# Redesigning the Interface of a Minibinder Against a HAD Family Hydrolase

The target is a HAD family hydrolase from *Saccharopolyspora*.

Target sequence: MPDDEFAALVQEEADGSPPRVFALVEEYGQREDCEIFAWGLEFGKRAAVFDLDGTLFARCASADGAHALFSRIRNVRLAWPSAAAPQPRG

Starting minibinder: MSASQRRKLDIEKALLESAGIDVESLGFEDIVAKNEDAELSATISIEADPDTGRITYIFELRDGDNTLIRTVTVTQ

Predicted complex (target, then binder):
């Protein structure tokens, strides 16, 4: 397979089902201030939640599940960043 | 122990308490005191069974050599 055809195949795999980036954002007061509590990646049937240092914090079934879990102890909201990151090169 | 590590441990203790686990009976403060000069790594895995809604918590505490010091597994 030519290198340019293979590179296109590689890109197609990466674009197919990428994980979605989400944030748990802690609300302070009553809509007075907020701060990132944790970051996450949602795969098809799993989600991973990372501490602000990038260390794995929790594994959940979904971003909604992560939101529900941490809402038991903190006033957090689920947010989905709107900007796409540049594609990584292999 | 760094402030970031303390924050993470406090949050994970709170999650265990919210699941009904008596965190004081697990001796976490003794473990922290015995390991104050070493880096501790705390990780919680939370698995929700989509069919039953049961939640399994798996807590692991490791030292700087990645040796498991404490683990707790609870299913609600």
């Amino acid at each position: 397979m030519p290198d340019d055809e293979f590179a296109a195949l590689v890109q197609e795999e990466a674009d197919g089902s990428p994980p979605r980036v989400f944030a748990l954002v802690e609300e302070y007061g009553q809509r007075e201030d907020c701060e990132i509590f944790a970051w996450g990646l949602e795969f098809g049937k799993r989600a991973a939640v990372f501490d602000l240092d990038g260390t794995l914090f929790a594994r959940c079934a979904s971003a909604d599940g992560a939101h529900a879990l941490f809402s038991r102890i903190r006033n957090v909201r689920l947010a989905w960043p709107s900007a796409a990151a540049p594609q990584p090169r292999g | 122990m760094s402030a970031s590590q303390r924050r993470k441990l406090d949050i994970e203790k709170a999650l265990l308490e919210s699941a009904g686990i008596d965190v004081e009976s697990l001796g976490f403060e003794d473990i922290v005191a015995k390991n104050e000069d070493a880096e501790l790594s705390a990780t919680i895995s939370i698995e929700a069974d989509p069919d039953t809604g049961r939640i399994t918590y798996i807590f692991e505490l490791r030292d700087g050599d990645n040796t498991l010091i404490r683990t707790v597994t609870v299913t609600q």

Structures and outcomes alike are computed rather than measured, so each shift in binding reflects how a variant's predicted interface is rated.

## Step 1. A19R

For the A19R variant, predicted affinity stays about level with the starting design. Ala19, on the binder's first helix, only grazes the target's Arg72. Arginine lies against that residue but brings like charges together, and the binder's Tyr57 loses its hydrogen bond to it. The starting design remains the current lead.

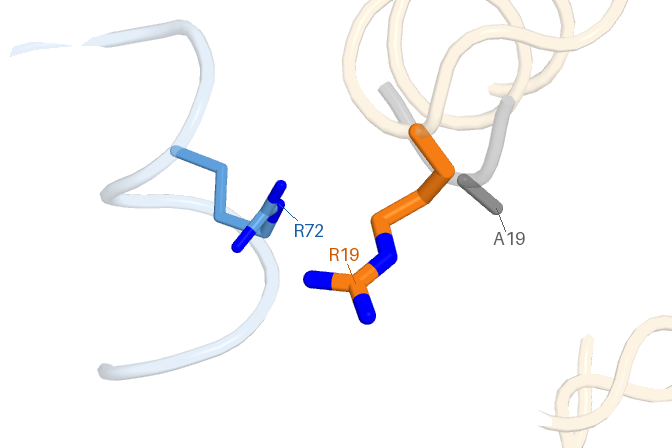
A19R beside the target's Arg72, with the old side chain gray, the new one orange and target residues blue. Dashes in these pictures mark polar contacts in a single prediction; the text counts only contacts that most of the models share.

## Step 2. S18E, I44V and S45D

Together, S18E, I44V and S45D strengthen the predicted interaction. On the binder's first strand, Val44 keeps its backbone hydrogen bond with the target's Phe57 and adds backbone pairing with Arg59, while Asp45 turns serine's hydrogen bond to Arg59 into a salt bridge. On the helix, Glu18 reaches the target's Ile73 as well as Arg72. Acids plausibly suit these arginines, though no change is isolated. All three enter the current lead.

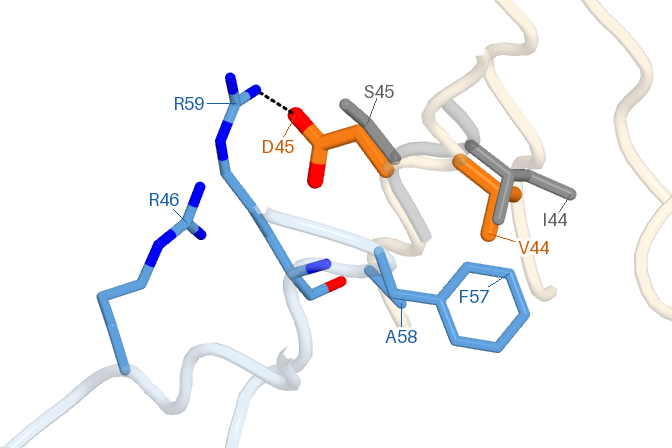
I44V and S45D with the target's Arg46, Phe57, Ala58 and Arg59.

## Step 3. A19N and I46V

In the A19N and I46V variant, the modelled interaction is strengthened. The binder's Val46 retains isoleucine's backbone bond with the target's Arg59 and its contacts with Cys60 and Leu69. Asn19 merely brushes the target's Arg72, although the binder's Glu18 gains a backbone hydrogen bond there. Such similar contacts leave the gain largely unexplained. Both changes carry forward.

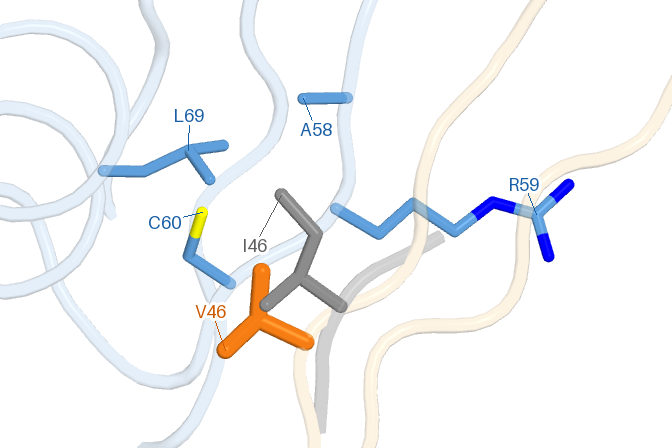
I46V with the target's Ala58, Arg59, Cys60 and Leu69.

## Step 4. L15D

L15D gives a far worse predicted binder. Leu15, on the binder's helix, rests on the target's Leu69, Phe70 and Ile73; with aspartate, the complex has no reliable placement. A short, charged side chain probably cannot replace leucine's fit against this hydrophobic patch. Leu15 stays.

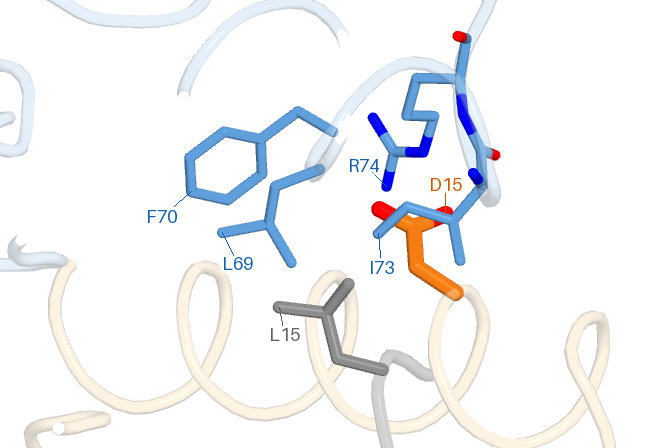
L15D, overlaid on the earlier pose, with the target's Leu69, Phe70, Ile73 and Arg74.

## Step 5. E18W

For E18W, predicted affinity is roughly unchanged. The binder's Glu18 makes a salt bridge and a backbone hydrogen bond with the target's Arg72 and touches Ile73, whereas tryptophan only lies against Arg72. Hydrogen bonds from the binder's Lys8 and Tyr57 also disappear. The broad ring may compensate, suggesting that an acid is optional here. The current lead keeps Glu18.

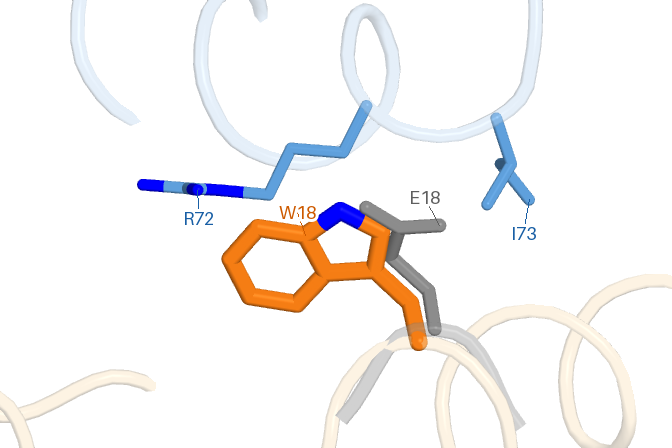
E18W with the target's Arg72 and Ile73.

## Step 6. K8M, A14L and E18F

The combination of K8M, A14L and E18F weakens the predicted interaction. On the binder's helix, Met8 makes no lasting contact, forfeiting lysine's hydrogen bonds to the target's Thr55 and the Leu56 backbone. Leu14 and Phe18 both reach the target's Leu69, but the binder shifts, and its Arg7 and Ile11 leave the target's Phe37. The added bulk may displace the helix. None is kept.

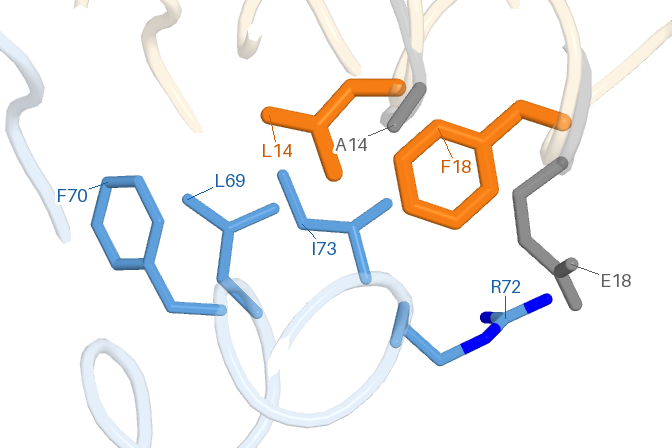
E18F and A14L with the target's Leu69, Phe70, Arg72 and Ile73, the old binder overlaid on the new pose.

## Step 7. I11L, L15A and E18K

With I11L, L15A and E18K, the modelled interaction is greatly weakened, and no dependable pose emerges. The binder's Ile11 and Leu15 ordinarily cover the target's Phe37, Phe57, Leu69, Phe70 and Ile73. Alanine would leave part of that surface bare, and lysine would face the target's positive Arg72. Blame cannot be apportioned, and the current lead stands.

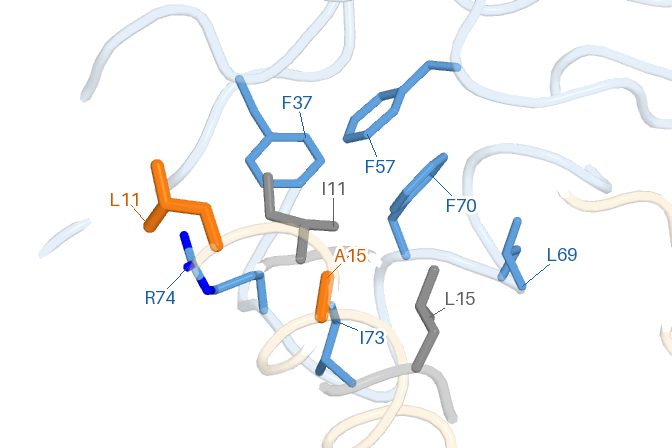
I11L and L15A, overlaid on the earlier pose, with the target's Phe37, Phe57, Leu69, Phe70 and Ile73.

## Step 8. R7F, Y57W and Q76S

R7F, Y57W and Q76S make a worse predicted binder. The binder's Phe7 meets the target's Phe37 and Phe57 but cannot supply arginine's hydrogen bond to the Phe37 backbone. On the second strand, Trp57 gives up tyrosine's packing on the target's Leu69 and hydrogen bond to Arg72; terminal Ser76 loses only a faint contact. Lost hydrogen bonds may outweigh the aromatic packing. All three are dropped.

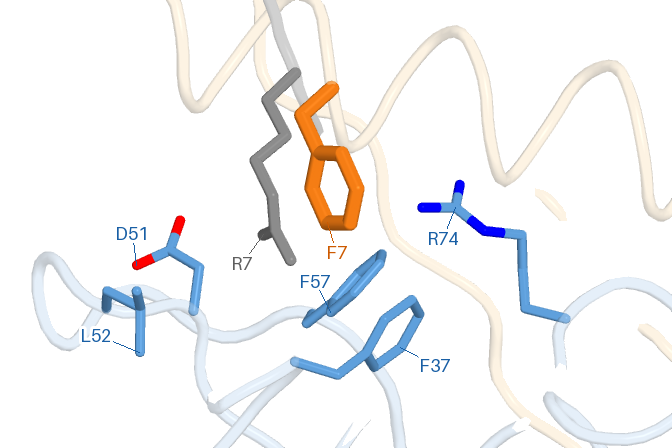
R7F with the target's Phe37, Asp51, Leu52, Phe57 and Arg74.

## Step 9. R7E and A14T

For the R7E and A14T variant, predicted affinity falls sharply. The binder's Glu7 forms a salt bridge with the target's Arg74 but abandons the Phe37 backbone, while Thr14 touches Ile73 as alanine does. The binder's Lys8, Leu15 and Glu18 each lose a contact, suggesting that the helix sits less well despite the new charge pair. Neither change is kept.

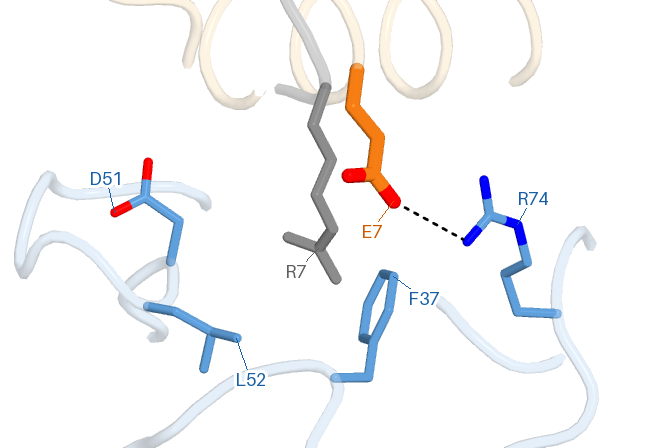
R7E with the target's Phe37, Asp51, Leu52 and Arg74.

## Step 10. R7H and L15M

R7H with L15M severely weakens the predicted interaction, leaving the binder's position uncertain. Histidine may be too short to reach the target's Phe37 backbone, and flexible methionine may fit its Leu69, Phe70 and Ile73 less snugly than branched leucine. Either could be responsible. The current lead is unchanged.

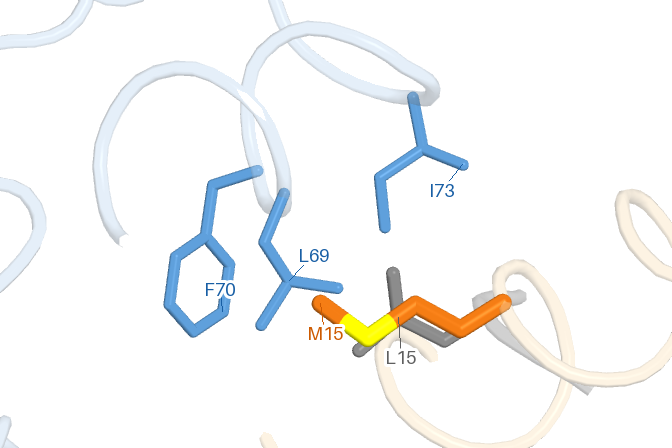
L15M with the target's Leu69, Phe70 and Ile73.

## Step 11. K8R

In the K8R variant, the modelled interaction is strengthened. Like lysine, the binder's Arg8 lies against the target's Asp51 and Phe57, but it exchanges hydrogen bonds to Thr55 and the Leu56 backbone for salt bridges with Asp51 and Asp53. Its broad guanidinium group probably spans these acids better. This variant becomes the current lead.

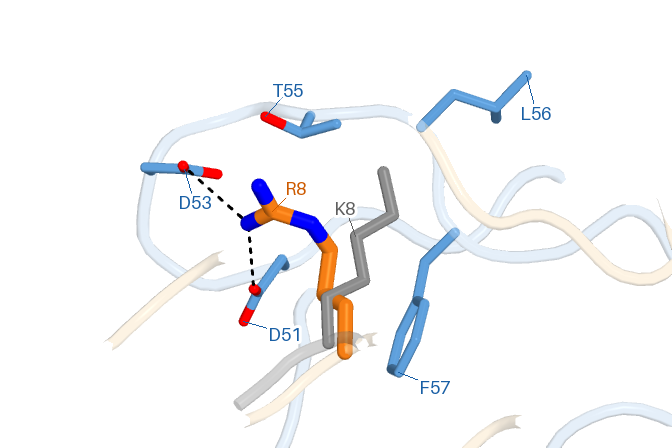
K8R with the target's Asp51, Asp53, Thr55, Leu56 and Phe57.

## Step 12. R7F and A14F

R7F and A14F yield a much poorer predicted binder. The binder's Phe7 again finds the target's Phe37 and Phe57, at the cost of arginine's backbone hydrogen bond and the salt bridge it now makes with Asp51. Phe14 contacts the target's Arg72 and Ile73, while the binder's Arg8 loses its bridge to Asp53. Extra aromatic surface apparently cannot replace this polar network. Both changes are discarded.

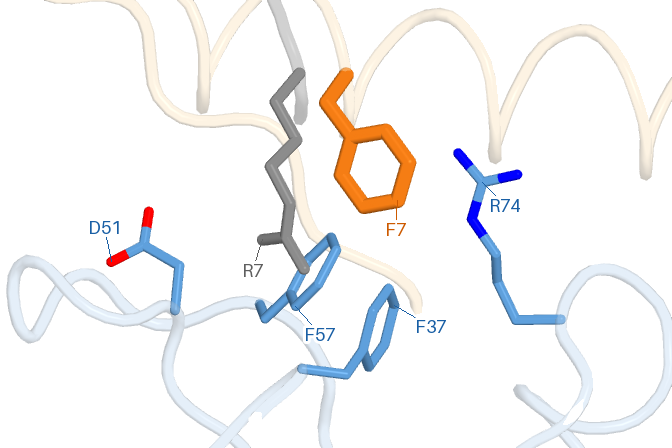
R7F with the target's Phe37, Asp51, Phe57 and Arg74.

## Step 13. R8K, A14E and L68I

For R8K, A14E and L68I together, predicted affinity falls. The binder's Lys8 pairs with the target's Asp51 but not Asp53, and its Arg7 loses the bridge to Asp51. Glu14 gains a salt bridge with the target's Arg74, while binder loop position 68 stays clear of the interface. Undoing K8R plausibly contributes to the decline. The current lead stands.

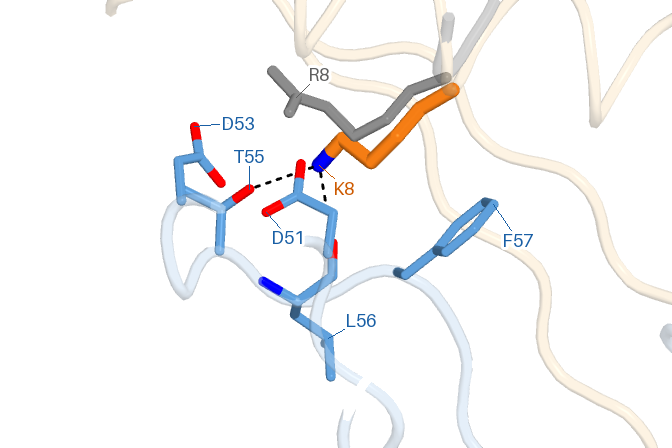
R8K with the target's Asp51, Asp53, Thr55, Leu56 and Phe57.

## Step 14. R8T and L15Q

Pairing R8T with L15Q greatly weakens the predicted interaction, and the complex cannot be placed reliably. Threonine cannot form salt bridges with the target's Asp51 and Asp53, and glutamine would bring a polar amide to its hydrophobic patch. Earlier losses involving the binder's Leu15 make L15Q the likelier cause. Neither is kept.

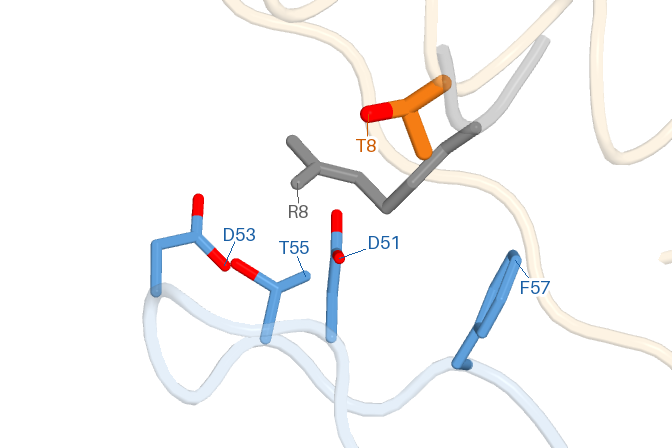
R8T, overlaid on the earlier pose, with the target's Asp51, Asp53, Thr55 and Phe57.

## Step 15. R8I and D45Q

In the R8I and D45Q variant, the modelled interaction is essentially preserved. The binder's Ile8 still rests on the target's Asp51, Thr55 and Phe57, and Gln45 on Arg59, but the salt bridges from both positions vanish. Retained packing, with new contacts from the binder's Ser4 to the target's Asp51 and Asp53, may compensate. The current lead keeps Arg8 and Asp45.

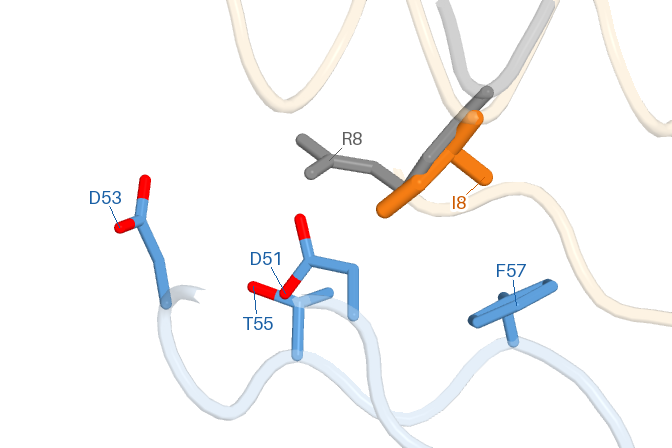
R8I with the target's Asp51, Asp53, Thr55 and Phe57.

## Step 16. R7S and E47D

R7S and E47D produce a far worse predicted binder, without a credible pose. The binder's Glu47, on the first strand, has no persistent target contact, so suspicion falls on Ser7, which is uncharged and probably too short to engage the target's Phe37 and Asp51. Both changes are dropped.

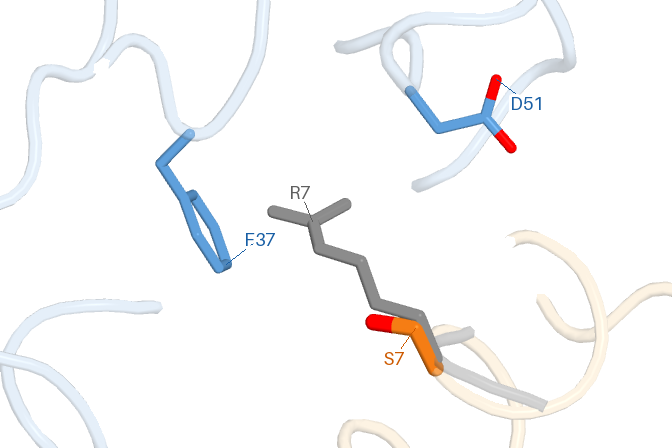
R7S with the target's Phe37 and Asp51.

## Step 17. I11L and E12W

For the I11L and E12W variant, predicted affinity rises. The binder's Leu11 keeps the target's Phe37 and Phe57 but releases Phe70. Trp12 settles on Phe57, where glutamate has no stable contact in the current lead, and the binder's Leu15 now reaches it too. Fuller burial of that ring may explain the gain, though neither change is isolated. Both are kept.

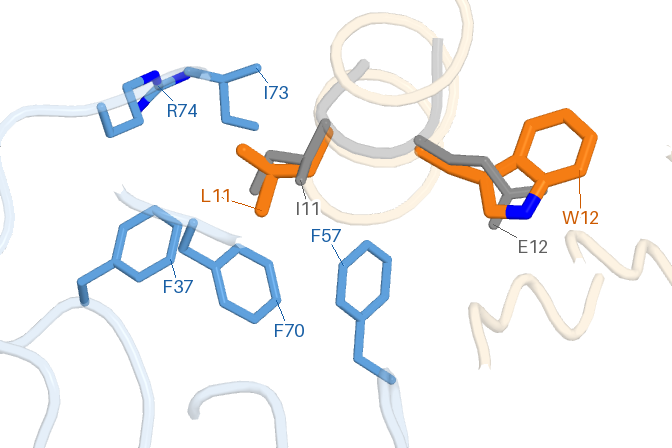
I11L and E12W with the target's Phe37, Phe57, Phe70, Ile73 and Arg74.

## What the Target Wants from a Binder

The best design carries K8R, I11L, E12W, S18E, A19N, I44V, S45D and I46V. It has a confidently modelled interface and is predicted to bind far better than the starting design.

Final minibinder: MSASQRRRLDLWKALLEENGIDVESLGFEDIVAKNEDAELSATVDVEADPDTGRITYIFELRDGDNTLIRTVTVTQ

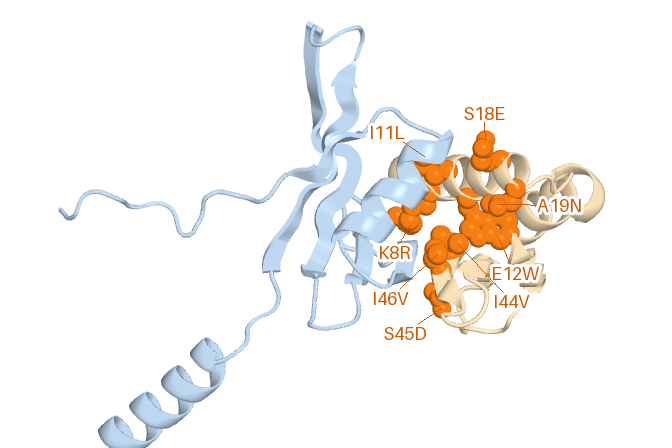
The final complex, with the target pale blue, the binder pale orange and side chains that differ from the start as orange spheres.

The predictions favor a binder helix with a hydrophobic face: Leu11, Trp12 and especially Leu15 cover the target's Phe37, Phe57, Leu69 and Ile73. They also favor arginines at binder positions 7 and 8, with Arg7 engaging the target's Phe37 backbone and Asp51, and Arg8 bridging Asp51 and Asp53. Position 8 is more forgiving, accepting isoleucine alongside D45Q.

On the binder's first strand, Val44 and Val46 pair through their backbones with the target's Phe57 and Arg59. The binder's Asp45 complements Arg59, while its Glu18, Asn19 and Tyr57 surround the target's Arg72, although the acids at 18 and 45 appear replaceable.

The predictions argue against replacing the binder's Leu15 or Arg7, or enlarging its Ala14. Every such variant fares worse, though only L15D is tested alone. New salt bridges to the target's Arg74 do not rescue the variants that form them.